The target is a gliding motility protein from Bacteroidota, or possibly one domain of it. The site addressed by the 93-residue minibinder spans several β-strands and their neighbouring loops.

Target sequence: MKRWFTLLTFVSATFLAGAQKITSNNPVNNDADAKKILDAVSAKFKTYKTPQASFTYVIENAQGKALSTKKGTVTMKGTKYRVTIPGMEIFSDGKTSWNLDKSANEVTVKDVDGSGAEMTPQKLFTNFYDKDFLYKLNGEKKVGSKTIQEIELTPNNKTRPYHKVYVWVDKASSTIYSAKILEKSGNRYSYTINTFKPAASVADADFVFDKKKYPGVEVVDLR

Starting binder sequence: MEIKTNIPASAKNVGDYMAYTVAKDENLTIMIKRKNAKIKDFDELSVPFSELLKGDVTIYDVYFPKTDRRFRIEVHSEQKDGVLSALADTYEL

Computed backbone of the complex, before any changes:
Amino acid sequence: MKRWFTLLTFVSATFLAGAQKITSNNPVNNDADAKKILDAVSAKFKTYKTPQASFTYVIENAQGKALSTKKGTVTMKGTKYRVTIPGMEIFSDGKTSWNLDKSANEVTVKDVDGSGAEMTPQKLFTNFYDKDFLYKLNGEKKVGSKTIQEIELTPNNKTRPYHKVYVWVDKASSTIYSAKILEKSGNRYSYTINTFKPAASVADADFVFDKKKYPGVEVVDLR
Amino acid sequence: MEIKTNIPASAKNVGDYMAYTVAKDENLTIMIKRKNAKIKDFDELSVPFSELLKGDVTIYDVYFPKTDRRFRIEVHSEQKDGVLSALADTYEL
Repeated sequence: MKRWFTLLTFVSATFLAGAQKITSNNPVNNDADAKKILDAVSAKFKTYKTPQASFTYVIENAQGKALSTKKGTVTMKGTKYRVTIPGMEIFSDGKTSWNLDKSANEVTVKDVDGSGAEMTPQKLFTNFYDKDFLYKLNGEKKVGSKTIQEIELTPNNKTRPYHKVYVWVDKASSTIYSAKILEKSGNRYSYTINTFKPAASVADADFVFDKKKYPGVEVVDLR
Repeated sequence: MEIKTNIPASAKNVGDYMAYTVAKDENLTIMIKRKNAKIKDFDELSVPFSELLKGDVTIYDVYFPKTDRRFRIEVHSEQKDGVLSALADTYEL
């Protein structure tokens, strides 16, 4: 089966915390302890004006074998975001998004607001879990000096391309340590935060695609 | 009748092709072209939203003349609280 999409239209703050035994139980009701943890992560994230993270992004097959490993960055300012990984850049000024695929020499343009369903990087850190997922606290473990909490999330909507999300939270700081997305096709996508800046130096122009920088790019306007 | 949707536009790699999905004008439209081809050279399949209201998987096996290839397009849909959601999975045959 060939992969018909390269990545979700946004980069979620999902991270791999290293090899873990993952046990799957679909929750019946949302776990109050998991909600408290996710709410604290959201509250802390909302205090940041221009957060920037570097991350390692790993694609694995269903057996857990790494197929691809890439490093990237995500930068946010209000509703604006920029994601950079090798071969791809995603820009958004909060109203429009531009997804540049360098292998196709193509930029796809779409409305952020037009679907109502767009999962932005900001949304993933703040409120993606509220109504669209069932979530459960699976437990805690020590990783070096950190206590890491594992939260398992199951999407309610059958049209999502994934059936499970794991988020690992640093208990002491209420920050995302890593996350993993289990795609229905069998592939797994892991993200690990390498560095985090709560206040990066950015300009508004960093969040807008400039065609002049990409001679010959084909513009696919989906608006 | 106007059907409310929650279907974001997308662009996805399918081997040597790009597949795009747009929900507009009461249709879910899937467009396919070869990578690096001009946008005027895409093939398309349009599926009325009315065909997706059952909330199941609808499969289209299509021949597209501009690519000269056959594709399977699997449309997963769900209607909840009066809002249609859908995801199109495209495969070269």

All structures here are modelled, and every effect on binding is a computed judgement of the predicted interface, not a measurement.

At the start, binder Tyr20 and Lys33 engage target Glu106, while binder Ala9, Tyr20, Val22 and Ile39 cover a hydrophobic patch formed by target Val220 and Leu222. Binder Glu78, Ser85 and Leu87 meet the target loop from Asn157 to Pro161. Each trial makes swaps in the parent sequence, meaning the best binder design so far, and is compared with it.

Trial 1 makes the swap K12Y in the binder's first strand, where Lys12 grazes target Phe5. The ranking is essentially unchanged, and the swap is not kept. The pose shifts and the tyrosine only brushes target Lys2 and Trp4, so its ring apparently finds little to cover.

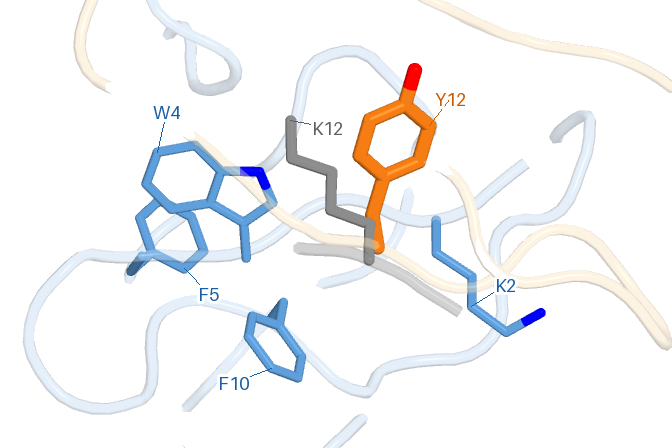
K12Y, with the old side chain in gray, the new one in orange and target Lys2, Trp4, Phe5 and Phe10 in blue. Throughout, dashed lines are the polar contacts of just the one model drawn; the text counts only contacts that most of the models share.

Trial 2 introduces Y60P at a loop position with no persistent target contact. The swap is predicted to improve binding and enters the parent sequence. Proline makes no steady contact either, but the pose shifts: binder Tyr20 reaches target Thr108, and target Lys158 gains a salt bridge from binder Asp56 and a backbone hydrogen bond from binder Ser77. Proline may act indirectly by restricting the loop's shape.

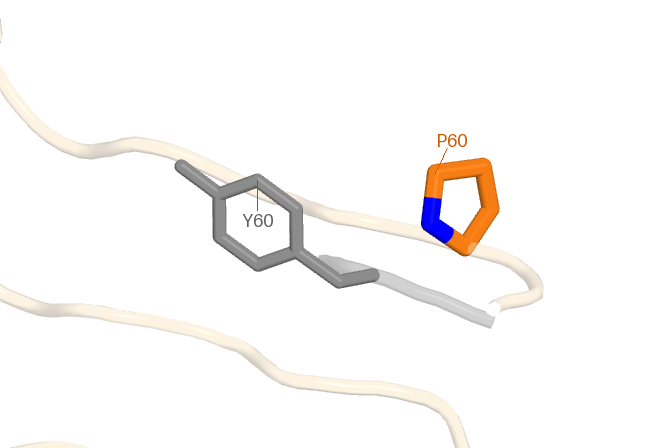
Y60P, with no target residue near enough to be drawn.

Trial 3 tests V22W in the second strand, where valine rests against target Leu222. The variant ranks lower, so valine stays. Tryptophan still meets Leu222, but binder Pro8 loses contact with target Asp113, suggesting that the bulky ring disturbs nearby packing.

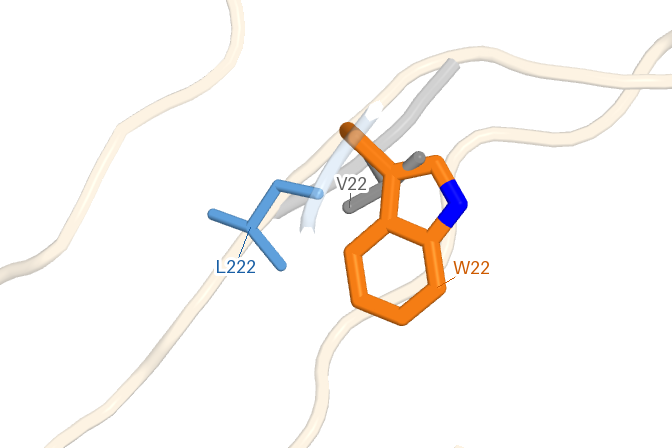
V22W beside target Leu222.

Trial 4 combines K33R and L87K. Binder Lys33 forms a salt bridge with target Glu106, and binder Leu87 lies against target Thr159 and Pro161. The result is a far poorer predicted binder and is discarded. Arginine pairs with target Glu106 and Glu218, and the new lysine keeps leucine's partners, but the shifted pose loses the contacts gained in trial 2. Either arginine's larger head or a charge in place of leucine could be responsible.

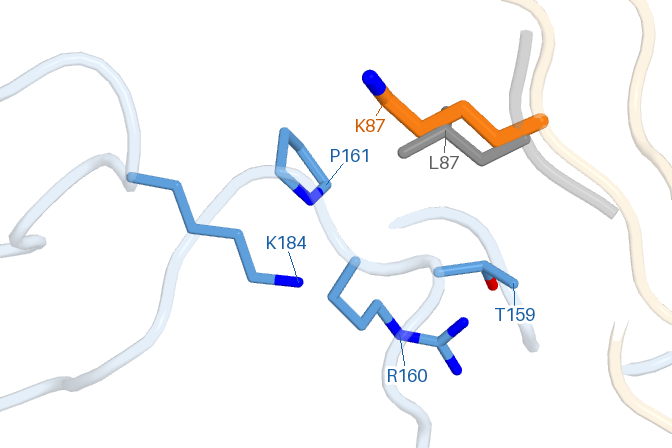
L87K with target Thr159, Arg160, Pro161 and Lys184.

Trial 5 places N6V in a loop whose asparagine hydrogen-bonds to target Ser115. Predicted binding is about the same, and the parent sequence stands. Valine touches Ser115 without the bond, and as the pose shifts, binder Ser85 bonds to target Thr159 while binder Tyr20 leaves target Thr108. These changes may offset each other.

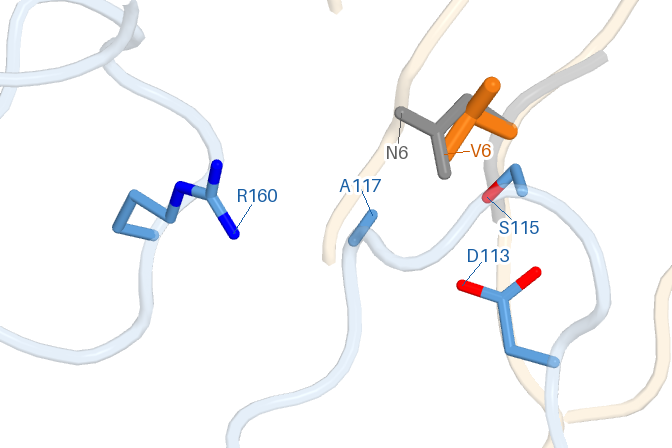
N6V with target Asp113, Ser115, Ala117 and Arg160.

Trial 6 makes H76L in the seventh strand, where histidine has only marginal contact with target Thr159. The variant ranks higher and becomes the parent sequence. In a shifted pose, leucine lightly meets target Lys158, Thr159 and Lys184, while binder Tyr20 loses target Thr108. Leucine may suit the aliphatic parts of its neighbours, although such faint contacts explain little.

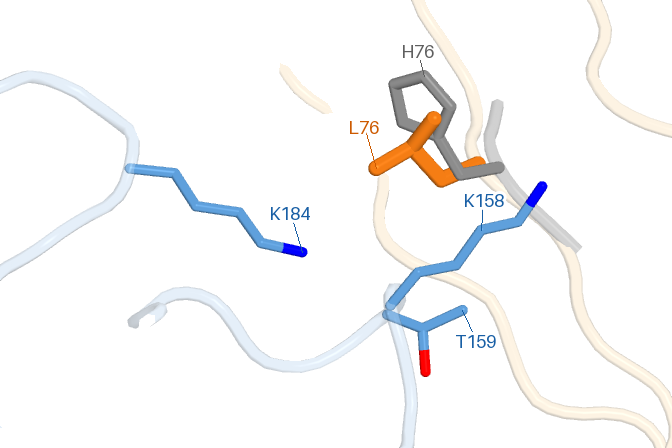
H76L with target Lys158, Thr159 and Lys184.

Trial 7 tests Y20A in the second strand. The tyrosine hydrogen-bonds to target Glu106 and lies across target Val220 and Leu222. The swap is predicted to impair binding severely and is dropped. The variant cannot be placed reliably on the target, probably because alanine replaces neither the ring's hydrophobic surface nor its hydroxyl.

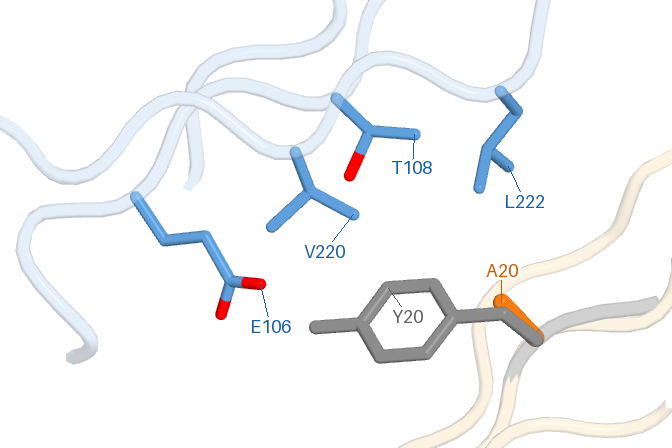
Y20A laid onto the parent's pose, with target Glu106, Thr108, Val220 and Leu222.

Trial 8 pairs D56E with L76H. Binder Asp56 forms a salt bridge from its loop to target Lys158, and binder Leu76 skims target Lys158, Thr159 and Lys184. The pair ranks lower and is not retained. Glutamate holds no steady contact, histidine only grazes Thr159, and binder Ser77 loses its bond to Lys158. Undoing trial 6 probably contributes, and the longer acid may also misplace its charge.

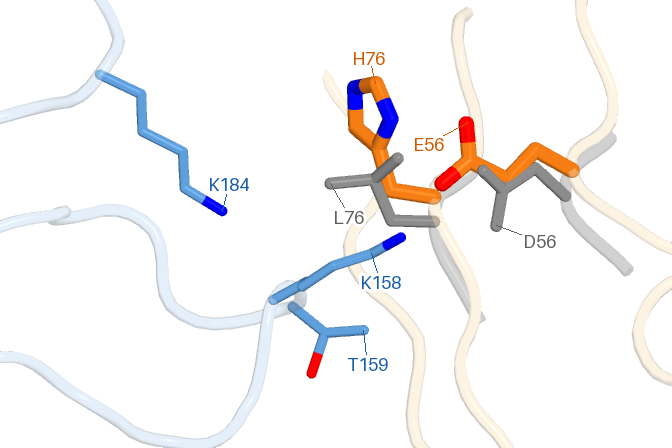
L76H and D56E with target Lys158, Thr159 and Lys184.

Trial 9 introduces V47I in the fourth strand, where valine has no lasting contact with the target. The variant ranks level with the parent sequence and is set aside. Although the pose shifts, isoleucine also finds no partner, which may be why its extra carbon matters little.

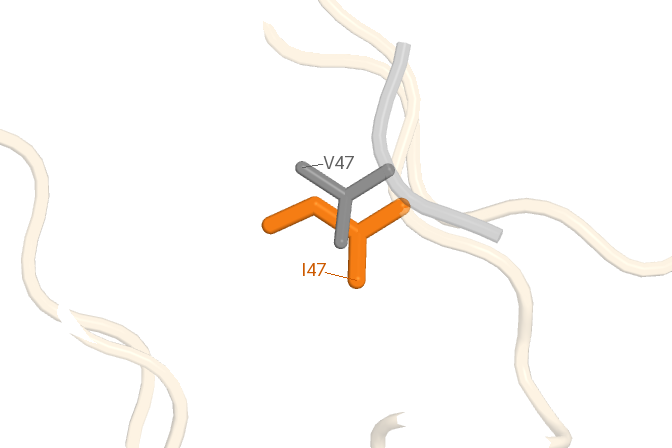
V47I, with no target residue within drawing distance.

Trial 10 makes S77V in the seventh strand, where serine has a backbone hydrogen bond to target Lys158. Predicted binding hardly changes, and serine stays. Valine preserves the bond in a shifted pose, as expected of an interaction that does not use the side chain.

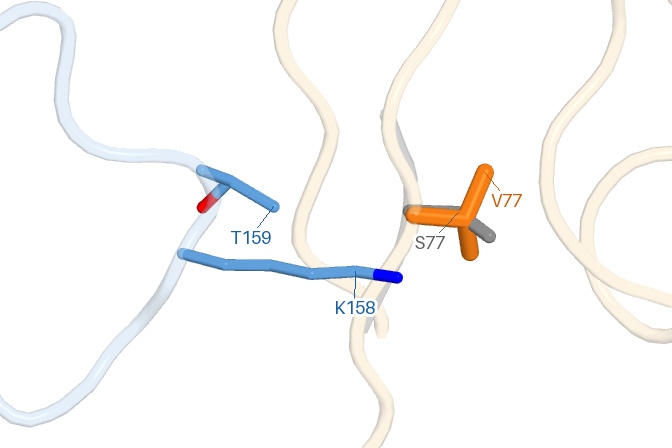
S77V with target Lys158 and Thr159.

Trial 11 tests S85N in the eighth strand, where serine sits against target Thr159. The ranking is similar, so the swap is not adopted. Asparagine keeps that contact and hydrogen-bonds to target Asn157 and Arg160, while binder Lys80 bonds to target Asn156. The added bonds may merely replace those these groups make with water.

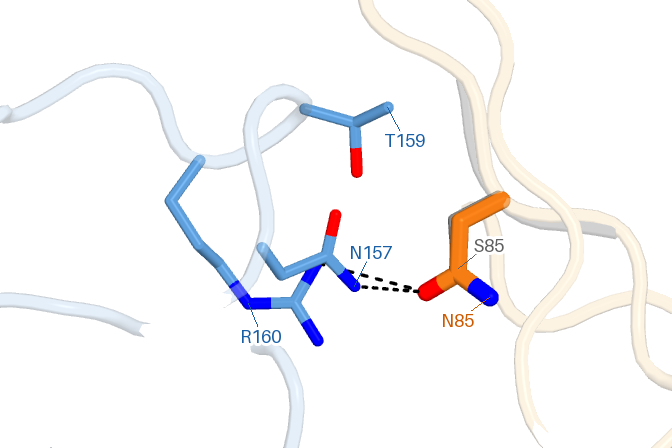
S85N with target Asn157, Thr159 and Arg160.

Trial 12 combines N36G and V47I. Binder Asn36, in a loop, contacts target Ala104, whereas binder Val47 has no steady partner. This is a better predicted binder, and both swaps are carried forward. Glycine lightly touches target Ala104 and Glu106, isoleucine remains unengaged, and binder Tyr20 regains target Thr108. Because V47I alone is neutral, glycine is the likelier cause, perhaps by letting the loop bend more favorably.

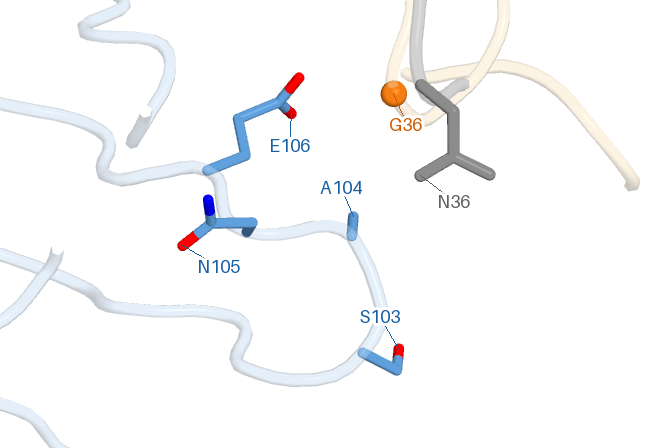
N36G with target Ser103, Ala104, Asn105 and Glu106.

Trial 13 joins K33R with L76H. Binder Lys33 pairs with target Glu106, and binder Leu76 now rests against target Lys158. The variant ranks far lower and is discarded. Arginine keeps the salt bridge, but histidine only brushes target Thr159, and binder Tyr20 leaves target Thr108. Losing leucine probably costs something. Both variants containing K33R fall steeply, which casts suspicion on arginine without isolating it.

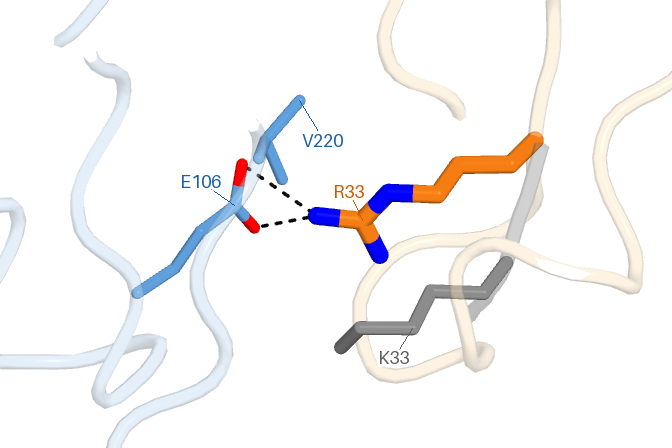
K33R with target Glu106 and Val220.

Trial 14 places I39R in a loop, where isoleucine contacts target Glu218 and Val220 and makes a backbone hydrogen bond to Glu218. Predicted binding is comparable, and the parent sequence is unchanged. Arginine retains only a glancing contact with Glu218, so the contacts do not explain why it is tolerated.

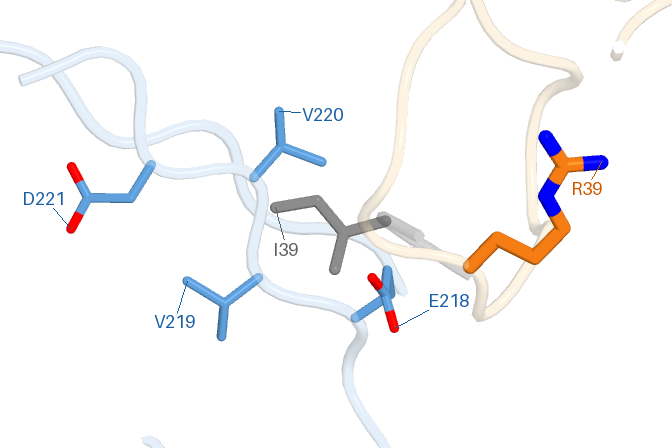
I39R with target Glu218, Val219, Val220 and Asp221.

Trial 15 makes E78T and S85I. Binder Glu78, in the seventh strand, lies along target Asn157 and Lys158 and hydrogen-bonds to the latter's backbone, while binder Ser85 meets target Thr159. The pair is predicted to impair binding greatly and is rejected. The binder takes a different pose, with threonine just reaching Thr159 and isoleucine lacking a steady partner. Loss of the glutamate's bond or crowding by isoleucine could dislodge it from this loop.

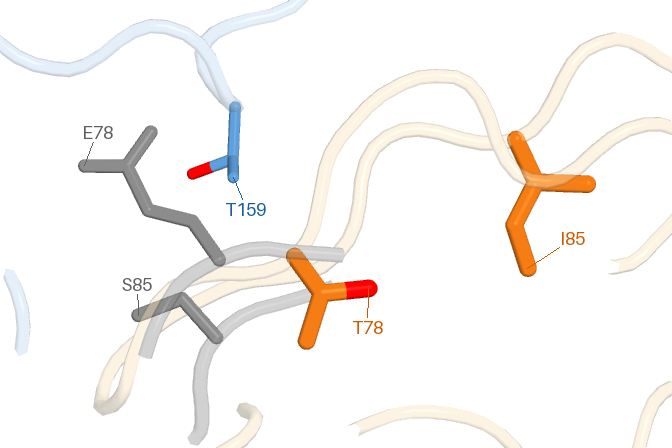
E78T and S85I near target Thr159, with the old binder laid onto the new pose.

Trial 16 combines the loop swaps I39V and F42M. Binder Ile39 contacts target Glu218 and Val220, and binder Phe42 also leans on Val220. The variant ranks higher, and both swaps are kept. Valine preserves isoleucine's contacts, including the backbone bond to Glu218, while methionine scarcely reaches Val220. Less bulk may let the loop settle, but neither swap can be credited separately.

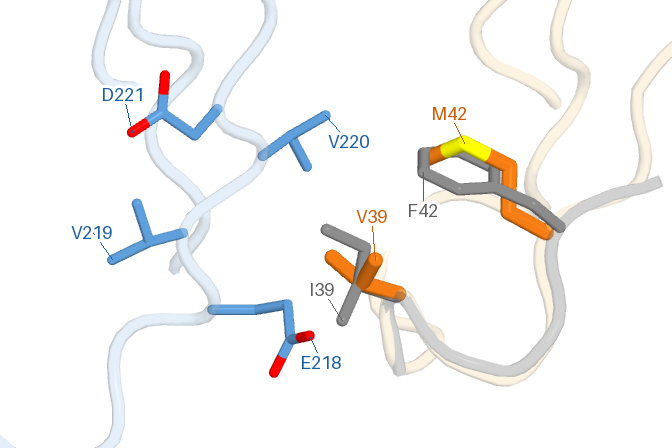
I39V and F42M with target Glu218, Val219, Val220 and Asp221.

The best design overall is that of trial 16, carrying N36G, I39V, F42M, V47I, Y60P and H76L. It ranks far higher than the start, and its interface is predicted with confidence.

Final binder sequence: MEIKTNIPASAKNVGDYMAYTVAKDENLTIMIKRKGAKVKDMDELSIPFSELLKGDVTIPDVYFPKTDRRFRIEVLSEQKDGVLSALADTYEL

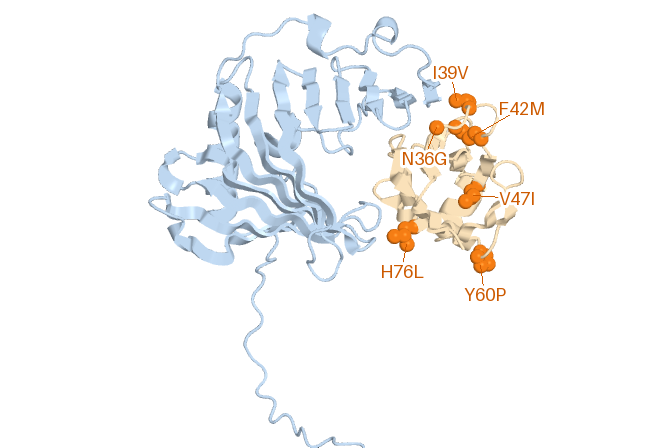
The final complex, with the target in pale blue, the binder in pale orange and side chains that differ from the start as orange spheres.

Against this target, the predictions favor a tyrosine at binder position 20, bonding to target Glu106 while covering target Thr108, Val220 and Leu222. Beside it, they favor a compact hydrophobic residue at 22 and a lysine at 33 paired with Glu106. Small residues at binder positions 36 and 39 appear to suit the backbone bonds that the best design makes to target Glu106 and Glu218, the latter also paired with binder Lys38.

At the target loop around Lys158, the favored binder offers Asp56 for the salt bridge, Glu78 for the target backbone, leucines at 76 and 87 for packing, and a small polar residue at 85, with Pro60 probably helping indirectly. The predictions argue against truncating binder Tyr20 or placing tryptophan at 22 and, from paired swaps only, against K33R, L87K, D56E, E78T and S85I. Extra hydrogen bonds or salt bridges do not by themselves make a better predicted binder.